# An antibody Fv against TsaE, substitution by substitution

The starting design is an antibody Fv that sits across a helical, glutamate-rich stretch of TsaE, a tRNA threonylcarbamoyladenosine biosynthesis protein from Flavobacteriaceae. Every structure and outcome here comes from a prediction model, so effects on binding are informed guesses rather than measurements.

Target sequence: MTLVYTLEDLPDVAKKLISNIKHKIILFDASMGTGKTTLIKEICKQLGVQDVISSPTYSLVNEYKSNNGLIYHFDFYRIENEEEAYHIGFEEYLDSDAWVFIEWPDKIANLLPENVSKVKIDLLENQKRSLSYN

Starting design: VH: EVQLVESGGGLVQPGGSLRLSCAASGFTSNKAFMHWVRQAPGKGLEWVASIFLESGNAYYADSVKGRFTISADTSKNTAYLQMNSLRAEDTAVYYCARQDVTRKSKPRSAFPYWGQGTLVTVSS VL: DIQMTQSPSSLSASVGDRVTITCRASQSIFLNFAWYQQKPGKAPKLLIYSASSLQSGVPSRFSGSRSGTDFTLTISSLQPEDFATYYCQQNLNYPITFGQGTKVEIK

Folding the sequences together gives this model.
């Protein structure tokens, strides 16, 4: 499924994504500056997160409390090798029944299960973005 | 059956050196961390060093950096702790522990496998 | 460094009692938390991983729970073989750290 949007449309895009996404483990495949963290913030807001939401680039993981459970937000931008994710037992978070949002998932491709949802964001002309998801 | 066995402990004078070995058996993958954890007499557990077997990357507690070196020989299924410039406060039972991180492993973030330990005594 | 503070340092209880041990992390460690049991002269034994998951072979009277940075080990009905020292552990960041231990004595 593919949506074209501007930042003004973001709340409706996030609502539609949450309603249609098949898995709570979501990979965000997007380049720097495409607005993946902004989308994640809006998704979290719609799931009832009251906390300040920021990308956990340095700490690898943040946790947020939603209306009906936890959200783990991973950002693998700065890892140098997959063993950092192995060390913390990243896959145990995938087994936790929480929402798991993963930025830069290619950095840990060997740890990813098959049953995940993928969100791809591409920057288009005129401040538009394309969101594809399965 | 899986097993870890430490050896190489003993009595040594301050400033001396010892090399500990941790022989592993029954494990089939190098996607694992090996850890050294020590326990001074009557005290708690203190992490000392870790190595990721597949990469050889090593990590150290500040109290042992520059003095201890963790290594592994995967062909012999053995991890080592080279301890130099030993001090009285290094006196402890030294345990090796293993953290498997393969897709079949549970747990992946804790230490389910431990050896029985080897005693190191640093005394004049 | 992440400090792990256990409470109490020791306790005495009777067989059949419900026993609770707590551990507080000095900062968020999420699920990177484990409980170990150690008997005199023996190596530590893993009881609980990922804060609340029971390790294979551990009796179901042991359970773990989490509230923020506060972690709890519960023994629902203490048995004579549960005489031991219990340690909490975080492994989110290096250095890997343990709590100072809680000694459980059976009356």
């Amino acid at each position: 499924m593919t949506l074209v949007y501007t930042l003004e449309d973001l709340p409706d895009v996030a609502k539609k994504l949450i309603s249609n996404i098949k898995h709570k483990i979501i990979l965000f495949d997007a380049s720097m500056g495409t607005g993946k963290t902004t989308l994640i913030k809006e998704i979290c807001k719609q799931l009832g997160v009251q906390d300040v939401i920021s990308s956990p680039t340095y700490s690898l993981v943040n946790e947020y409390k939603s209306n009906n459970g936890l959200i783990y937000h991973f950002d693998f931008y700065r890892i140098e090798n997959e063993e950092e994710a192995y060390h913390i037992g990243f896959e145990e978070y995938l087994d936790s029944d929480a929402w798991v949002f993963i930025e830069w998932p290619d950095k840990i491709a060997n740890l990813l299960p098959e049953n995940v949802s993928k969100v791809k964001i591409d920057l288009l002309e005129n401040q538009k973005r394309s969101l594809s998801y399965n | 059956e899986v097993q870890l066995v430490e050896s190489g402990g003993g009595l040594v004078q301050p400033g001396g050196s010892l090399r500990l070995s941790c022989a592993a058996s029954g494990f089939t993958s190098n996607k694992a961390f090996m850890h050294w954890v020590r326990q001074a007499p009557g005290k708690g557990l203190e992490w000392v060093a870790s190595i990721f077997l597949e990469s050889g990357n090593a990590y150290y507690a500040d109290s042992v950096k520059g003095r201890f070196t963790i290594s592994a020989d995967t062909s012999k299924n053995t991890a080592y702790l080279q301890m130099n410039s030993l001090r009285a406060e290094d006196t402890a039972v030294y345990y090796c522990a293993r953290q498997d991180v393969t897709r079949k492993s549970k747990p992946r973030s804790a230490f389910p496998y431990w050896g029985q330990g080897t005693l190191v005594t640093v005394s004049s | 460094d992440i400090q792990m503070t256990q409470s109490p340092s020791s306790l005495s209880a009777s067989v059949g009692d419900r026993v609770t041990i707590t551990c507080r992390a000095s900062q968020s460690i999420f699920l990177n938390f484990a409980w170990y049991q150690q008997k005199p002269g023996k190596a530590p034994k893993l009881l609980i991983y990922s804060a609340s998951s029971l390790q294979s072979g551990v009796p179901s009277r042991f359970s773990g729970s989490r509230s923020g940075t506060d972690f709890t080990l519960t023994i629902s009905s203490l048995q004579p073989e549960d005489f031991a020292t219990y340690y909490c552990q975080q492994n989110l960041n290096y250095p890997i750290t343990f709590g100072q231990g809680t000694k459980v004595e059976i009356k």

Numbering runs sequentially along each chain, not by an antibody scheme. VH CDR-H1 and CDR-H2 cover the target's Glu83 and Tyr86, while CDR-H3 reaches Glu91, Glu92 and Asp95. VL CDR-L3 meets the target's His87 and Ile88, and CDR-L1 lies against its Val61, Glu63, Tyr72 and Tyr93. Each variant is built on and compared with the current lead, initially this design.

## Around the target's Glu83, Ile88 and Glu92

The first variant puts serine in place of VH Asn57 and leucine in place of VH Ser109, residues that hydrogen-bond to the target's Glu83 and Glu92, respectively. It comes out far behind in the prediction, with no reliable placement on the target. Leucine's side chain cannot hydrogen-bond to a carboxylate and serine may be too short at 57, but either could be responsible.

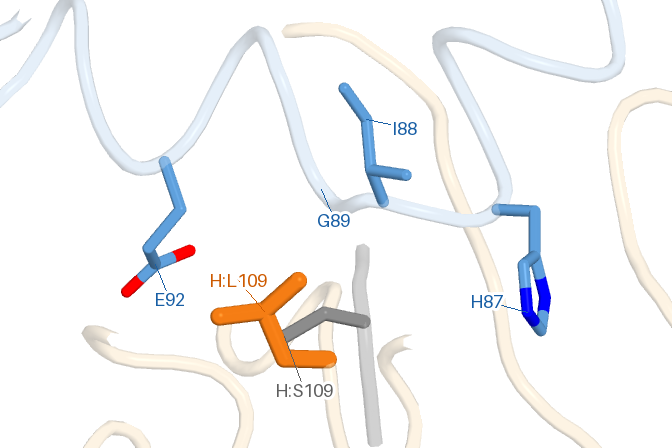
Leucine in place of VH Ser109 near the target's Gly89 and Glu92, with the old side chain gray, the new one orange and target residues blue. Dashes in these pictures mark polar contacts in a single prediction; a bond that most other predictions lack is treated as absent in the text.

In CDR-L3, isoleucine goes in place of VL Leu92, which rests against the target's Ile88, and tyrosine in place of VL Asn93, which has no lasting contact. The prediction puts this pair ahead, and it becomes the current lead. Ile92 only grazes the target, while VL Tyr93 hydrogen-bonds to the backbone of the target's Ser59. Tyrosine's longer reach may help, though the two substitutions are not tested separately.

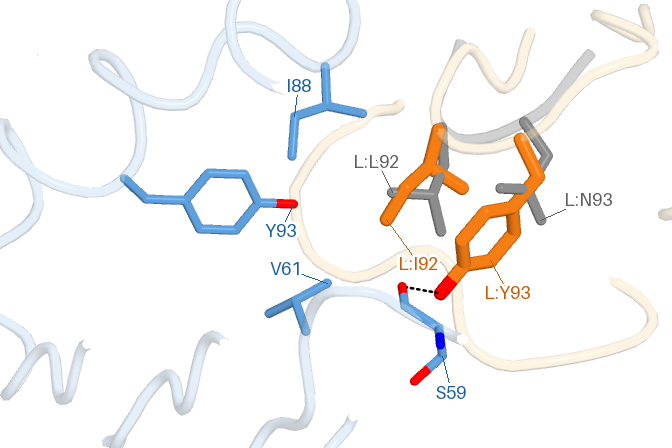
Isoleucine at VL 92 and tyrosine at VL 93 beside the target's Ser59, Val61 and Ile88.

Next comes asparagine in place of VL Ser50, a hydrogen-bond partner of the target's Glu92. The predicted result is about level, so serine stays. Asn50 merely brushes Glu92, suggesting that this bond contributes little.

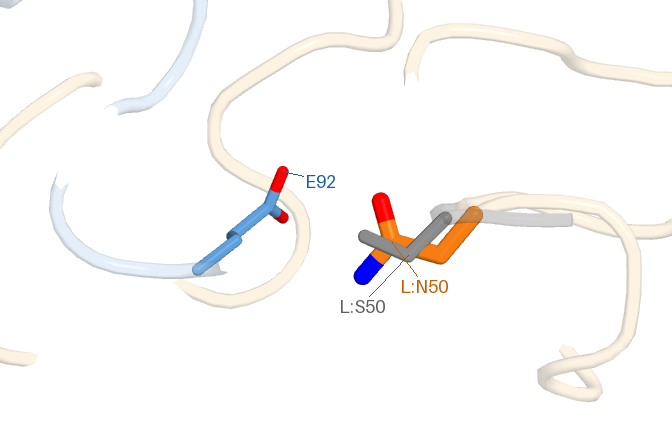
Asparagine in place of VL Ser50 next to the target's Glu92.

Lysine in place of VH Val101, which contacts the target's Tyr86, is paired with aspartate in place of VL Asn32, which nestles against the target's Ile88 and Tyr93, bonding to the former's backbone and to the latter. This variant falls behind in the prediction. Lys101 finds no stable partner, Asp32 loses the backbone bond, and VH Arg108 loses its salt bridge to the target's Glu91. Aspartate lacks asparagine's amide donor and brings negative charge to an acidic surface, but the lost valine packing could matter too.

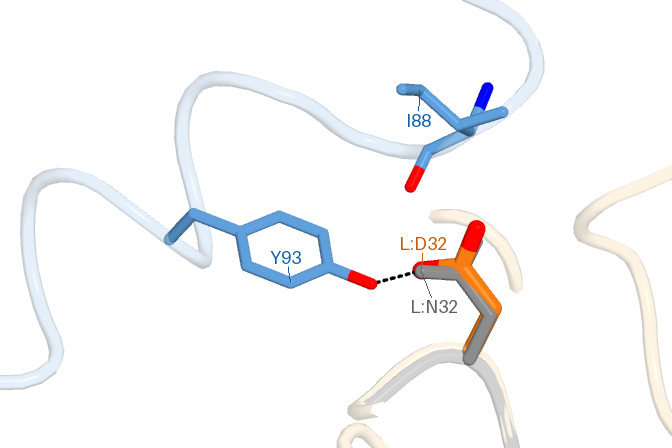
Aspartate in place of VL Asn32 beside the target's Ile88 and Tyr93.

Within CDR-H3, threonine goes in place of VH Pro107, which skims the target's Glu92, and asparagine in place of VH Ser109, which bonds to Glu92 through side chain and backbone. The model places the variant far behind and cannot dock it with confidence. Removing proline may loosen the loop, or asparagine may fit poorly where a small hydroxyl sat.

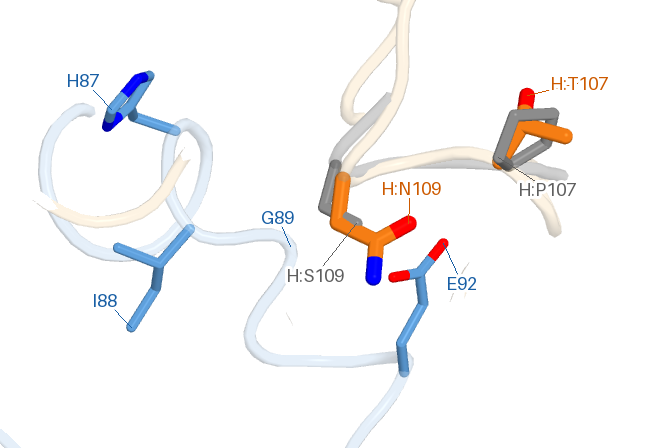
Asparagine at VH 109 and threonine at VH 107, overlaid on the earlier design's pose near the target's Gly89 and Glu92.

Asparagine in place of VH Ser109 appears again, now with glycine in place of VH Phe33 and serine in place of VL Asn32. Phe33 lies against the target's Glu83, Tyr86 and His87, and Asn32 bonds to its Ile88 and Tyr93. In the prediction, the trio ends up far behind. Ser32 keeps those bonds, but Gly33 loses the ring's packing and Asn109 trades the Glu92 bonds for contact with the target's Gly89. Other contacts shift as well: VH Tyr59 releases Glu83 and VL Tyr93 releases Ser59. The changes at 33 and 109 look the likelier causes.

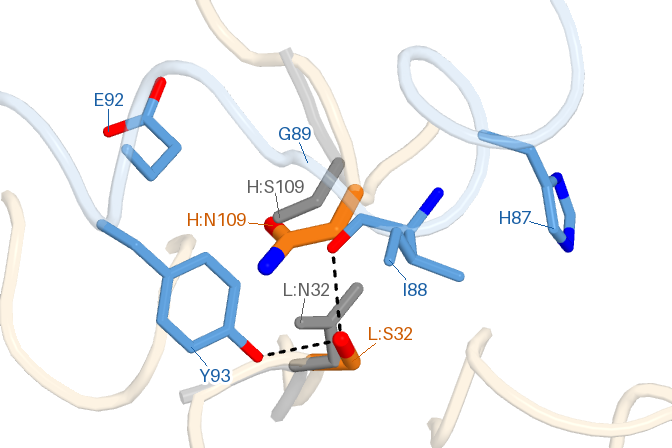
Asparagine at VH 109 and serine at VL 32 with the target's Ile88, Gly89, Glu92 and Tyr93.

## CDR-L1 and the target's Tyr72 and Tyr93

VL Leu31 packs against the target's Tyr72 and Tyr93, and its backbone bonds to the latter. Tyrosine goes in place of both Leu31 and its neighbor VL Asn32, with lysine in place of VL Ser50, the Glu92 partner. The result trails far behind in the prediction, without a trustworthy pose. Two bulky rings may crowd a closely fitted loop, although lysine's role is unresolved.

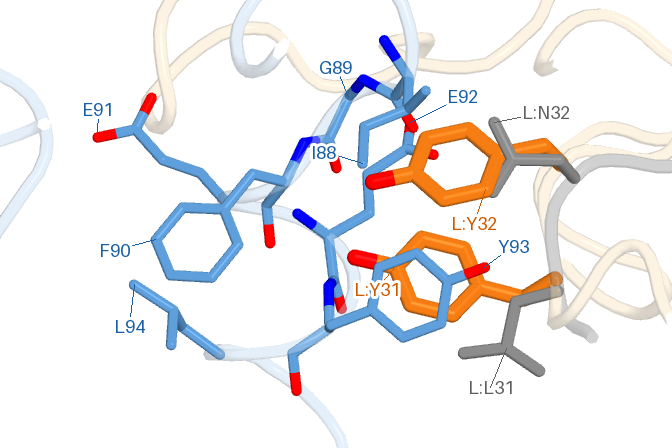
Tyrosines at VL 31 and 32, overlaid on the earlier design's pose near the target's Ile88, Glu92 and Tyr93.

Another variant combines tyrosine in place of VL Leu31 with tryptophan in place of VL Tyr93, the Ser59 partner, and arginine in place of VL Tyr94, which leans on the target's His87. It too is predicted to land far behind, and its position is uncertain. All three substitutions disturb existing contacts, so none can be singled out.

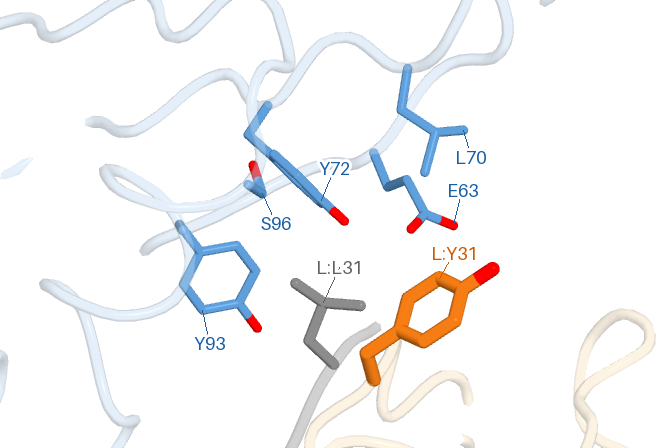
Tyrosine in place of VL Leu31 among the target's Glu63, Leu70, Tyr72 and Tyr93.

Serine in place of VL Leu31 comes with isoleucine in place of VH Val101, on the target's Tyr86, and serine in place of VH Thr102, which lightly touches its Glu91. The prediction leaves this variant far behind, with no dependable binding mode. Since the VH changes are conservative, suspicion falls on losing leucine, whose medium-sized hydrophobic side chain may suit the target's tyrosines better than a larger or smaller one.

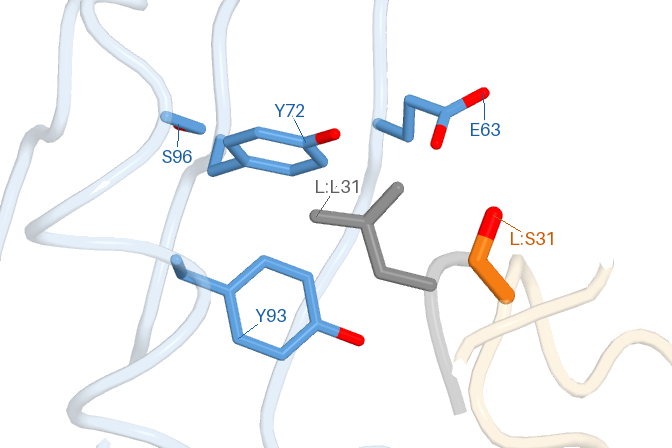
Serine in place of VL Leu31 near the target's Tyr72 and Tyr93.

VL Phe30 covers the target's Val61, Asn62, Glu63 and Tyr93. Leucine takes its place, alongside methionine in place of VH Lys31, which bonds to the target's Tyr86, and valine in place of VH Phe33, which spans Glu83, Tyr86 and His87. Far behind is the predicted outcome, again with no settled pose. Shrinking contacts on both chains may cost too much packing.

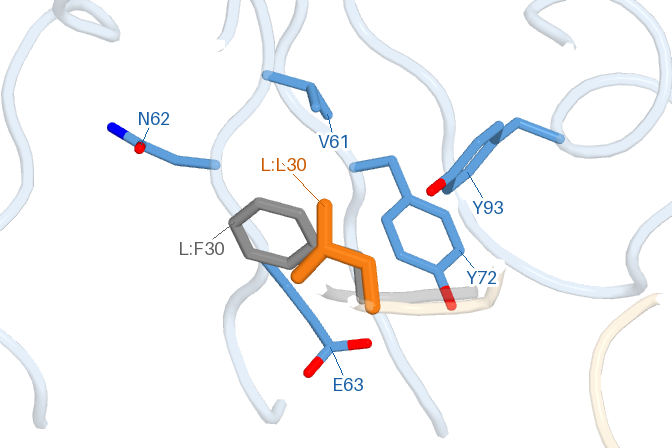
Leucine in place of VL Phe30 beside the target's Val61, Glu63 and Tyr93.

## CDR-H3 and the edges of the site

Tryptophan in place of VH Arg103, which bonds to the backbone of the target's Asn110, is tested alone. It comes out behind in the prediction. Trp103 loses that bond and only glances off the target's Glu91, although VH Arg108 gains a bond to the Glu91 backbone. A flexible, positive donor apparently suits this acidic edge better than a rigid ring.

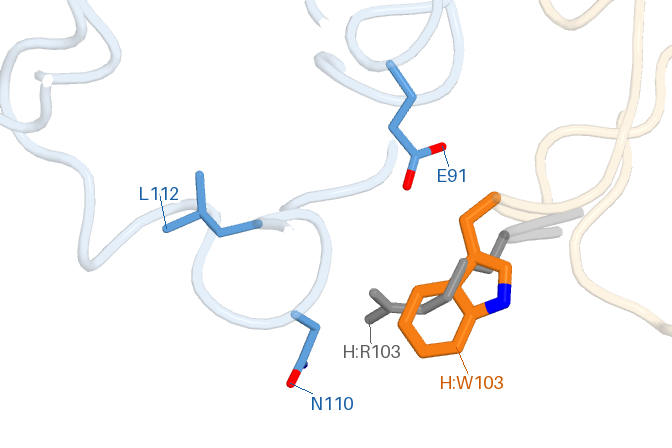
Tryptophan in place of VH Arg103 near the target's Glu91, Asn110 and Leu112.

The next variant has phenylalanine in place of VH Ser55, a Glu83 partner, serine in place of VL Phe30, on the target's Val61 patch, and tryptophan in place of VL Tyr49, which just reaches Glu92. It drops far behind in the prediction and yields no convincing complex. Losing the hydroxyl at 55 or the hydrophobic cover at 30 could each explain this, as could crowding at 49.

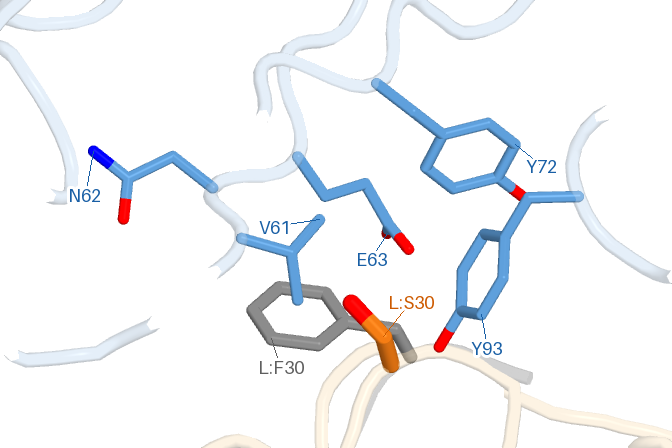
Serine in place of VL Phe30 next to the target's Val61, Glu63 and Tyr93.

VH Arg108 lies along the target's Glu91 and Glu92, forms salt bridges with Glu91 and Asp95, and bonds to Glu92 through its backbone. With lysine in its place, the design comes out ahead in the prediction and becomes the current lead. Lys108 keeps the packing and backbone bond but not the salt bridges, while VH Lys31 now packs against the target's Tyr86. Those bridges seem dispensable, though the contacts do not clearly explain the gain.

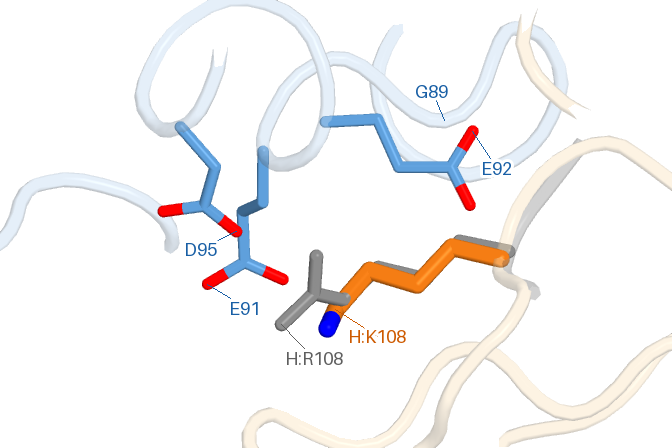
Lysine in place of VH Arg108 near the target's Glu91, Glu92 and Asp95.

Proline in place of VL Phe30, on the Val61 patch, joins leucine in place of VL Tyr94, which packs and bonds with the target's His87, and methionine in place of VH Phe111, which has no persistent target contact. The prediction moves this combination ahead, making it the current lead. Pro30 contacts the target's Val61, Glu63, Tyr72 and Tyr93, Leu94 hardly meets His87, and Met111 stays off the target. VL Asn32 loses its Ile88 packing, and VL Ser50 and Asn91 lose bonds to Glu92 and His87. Proline may steady CDR-L1 while keeping nonpolar contact, but the credit belongs to the set.

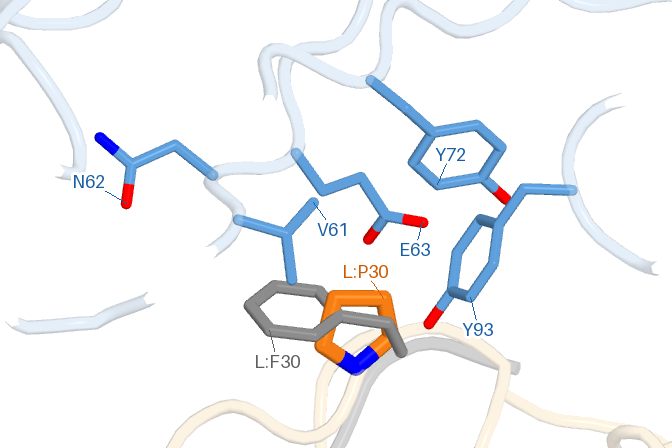
Proline in place of VL Phe30 among the target's Val61, Glu63, Tyr72 and Tyr93.

Leucine in place of that VL Pro30 is then combined with asparagine in place of VH Lys108, along Glu91 and Glu92, and phenylalanine in place of VH Arg103, which now bridges to the target's Glu91 as well as bonding to Asn110. The variant finishes far behind in the prediction, with no credible pose. Removing two positive charges beside the glutamates is a plausible cause, though losing proline may contribute.

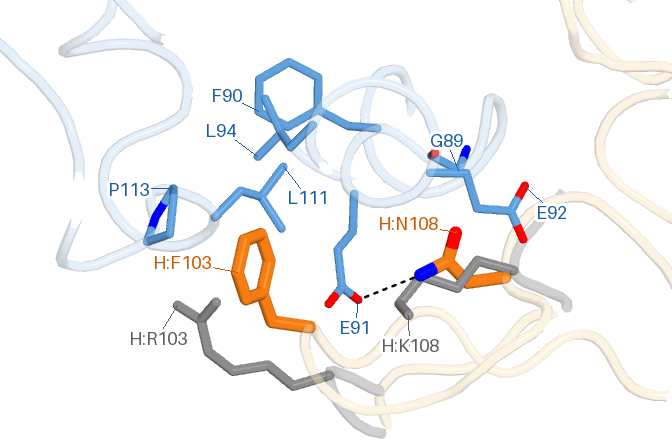
Asparagine at VH 108 and phenylalanine at VH 103 near the target's Glu91, Glu92 and Leu111.

## What the TsaE surface asks of a binder

The best design carries VH Lys108 and Met111 with VL Pro30, Ile92, Tyr93 and Leu94. It comes out far ahead of the start in the prediction, with a confidently modelled interface.

Final design: VH: EVQLVESGGGLVQPGGSLRLSCAASGFTSNKAFMHWVRQAPGKGLEWVASIFLESGNAYYADSVKGRFTISADTSKNTAYLQMNSLRAEDTAVYYCARQDVTRKSKPKSAMPYWGQGTLVTVSS VL: DIQMTQSPSSLSASVGDRVTITCRASQSIPLNFAWYQQKPGKAPKLLIYSASSLQSGVPSRFSGSRSGTDFTLTISSLQPEDFATYYCQQNIYLPITFGQGTKVEIK

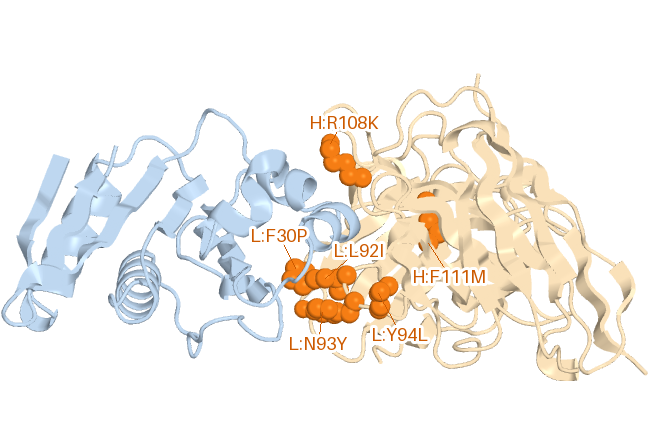
The final complex, with the target pale blue, the binder pale orange and side chains that differ from the start as orange spheres.

The predictions favor hydrogen-bond donors around the target's glutamates: VH Ser55, Asn57 and Tyr59 at Glu83, and small VH Ser109 at Glu92. Nearby, they favor positive side chains, with arginine at VH 103 and lysine over arginine at VH 108.

They also favor nonpolar cover for the target's rings: VH Phe33 and Val101 around Tyr86 and His87, and VL Pro30 and Leu31 against Tyr72 and Tyr93. VL Asn32 supplies a neutral donor to the Ile88 backbone, and VL Tyr93 reaches Ser59. The bonds from VL 50 and 94 appear optional.

The clearest thing to avoid is tryptophan at VH 103. Enlarging VH Ser109, shrinking VH Phe33, replacing VL Leu31 and putting an acid at VL 32 also look unfavorable in the predictions, although each is seen only alongside other substitutions.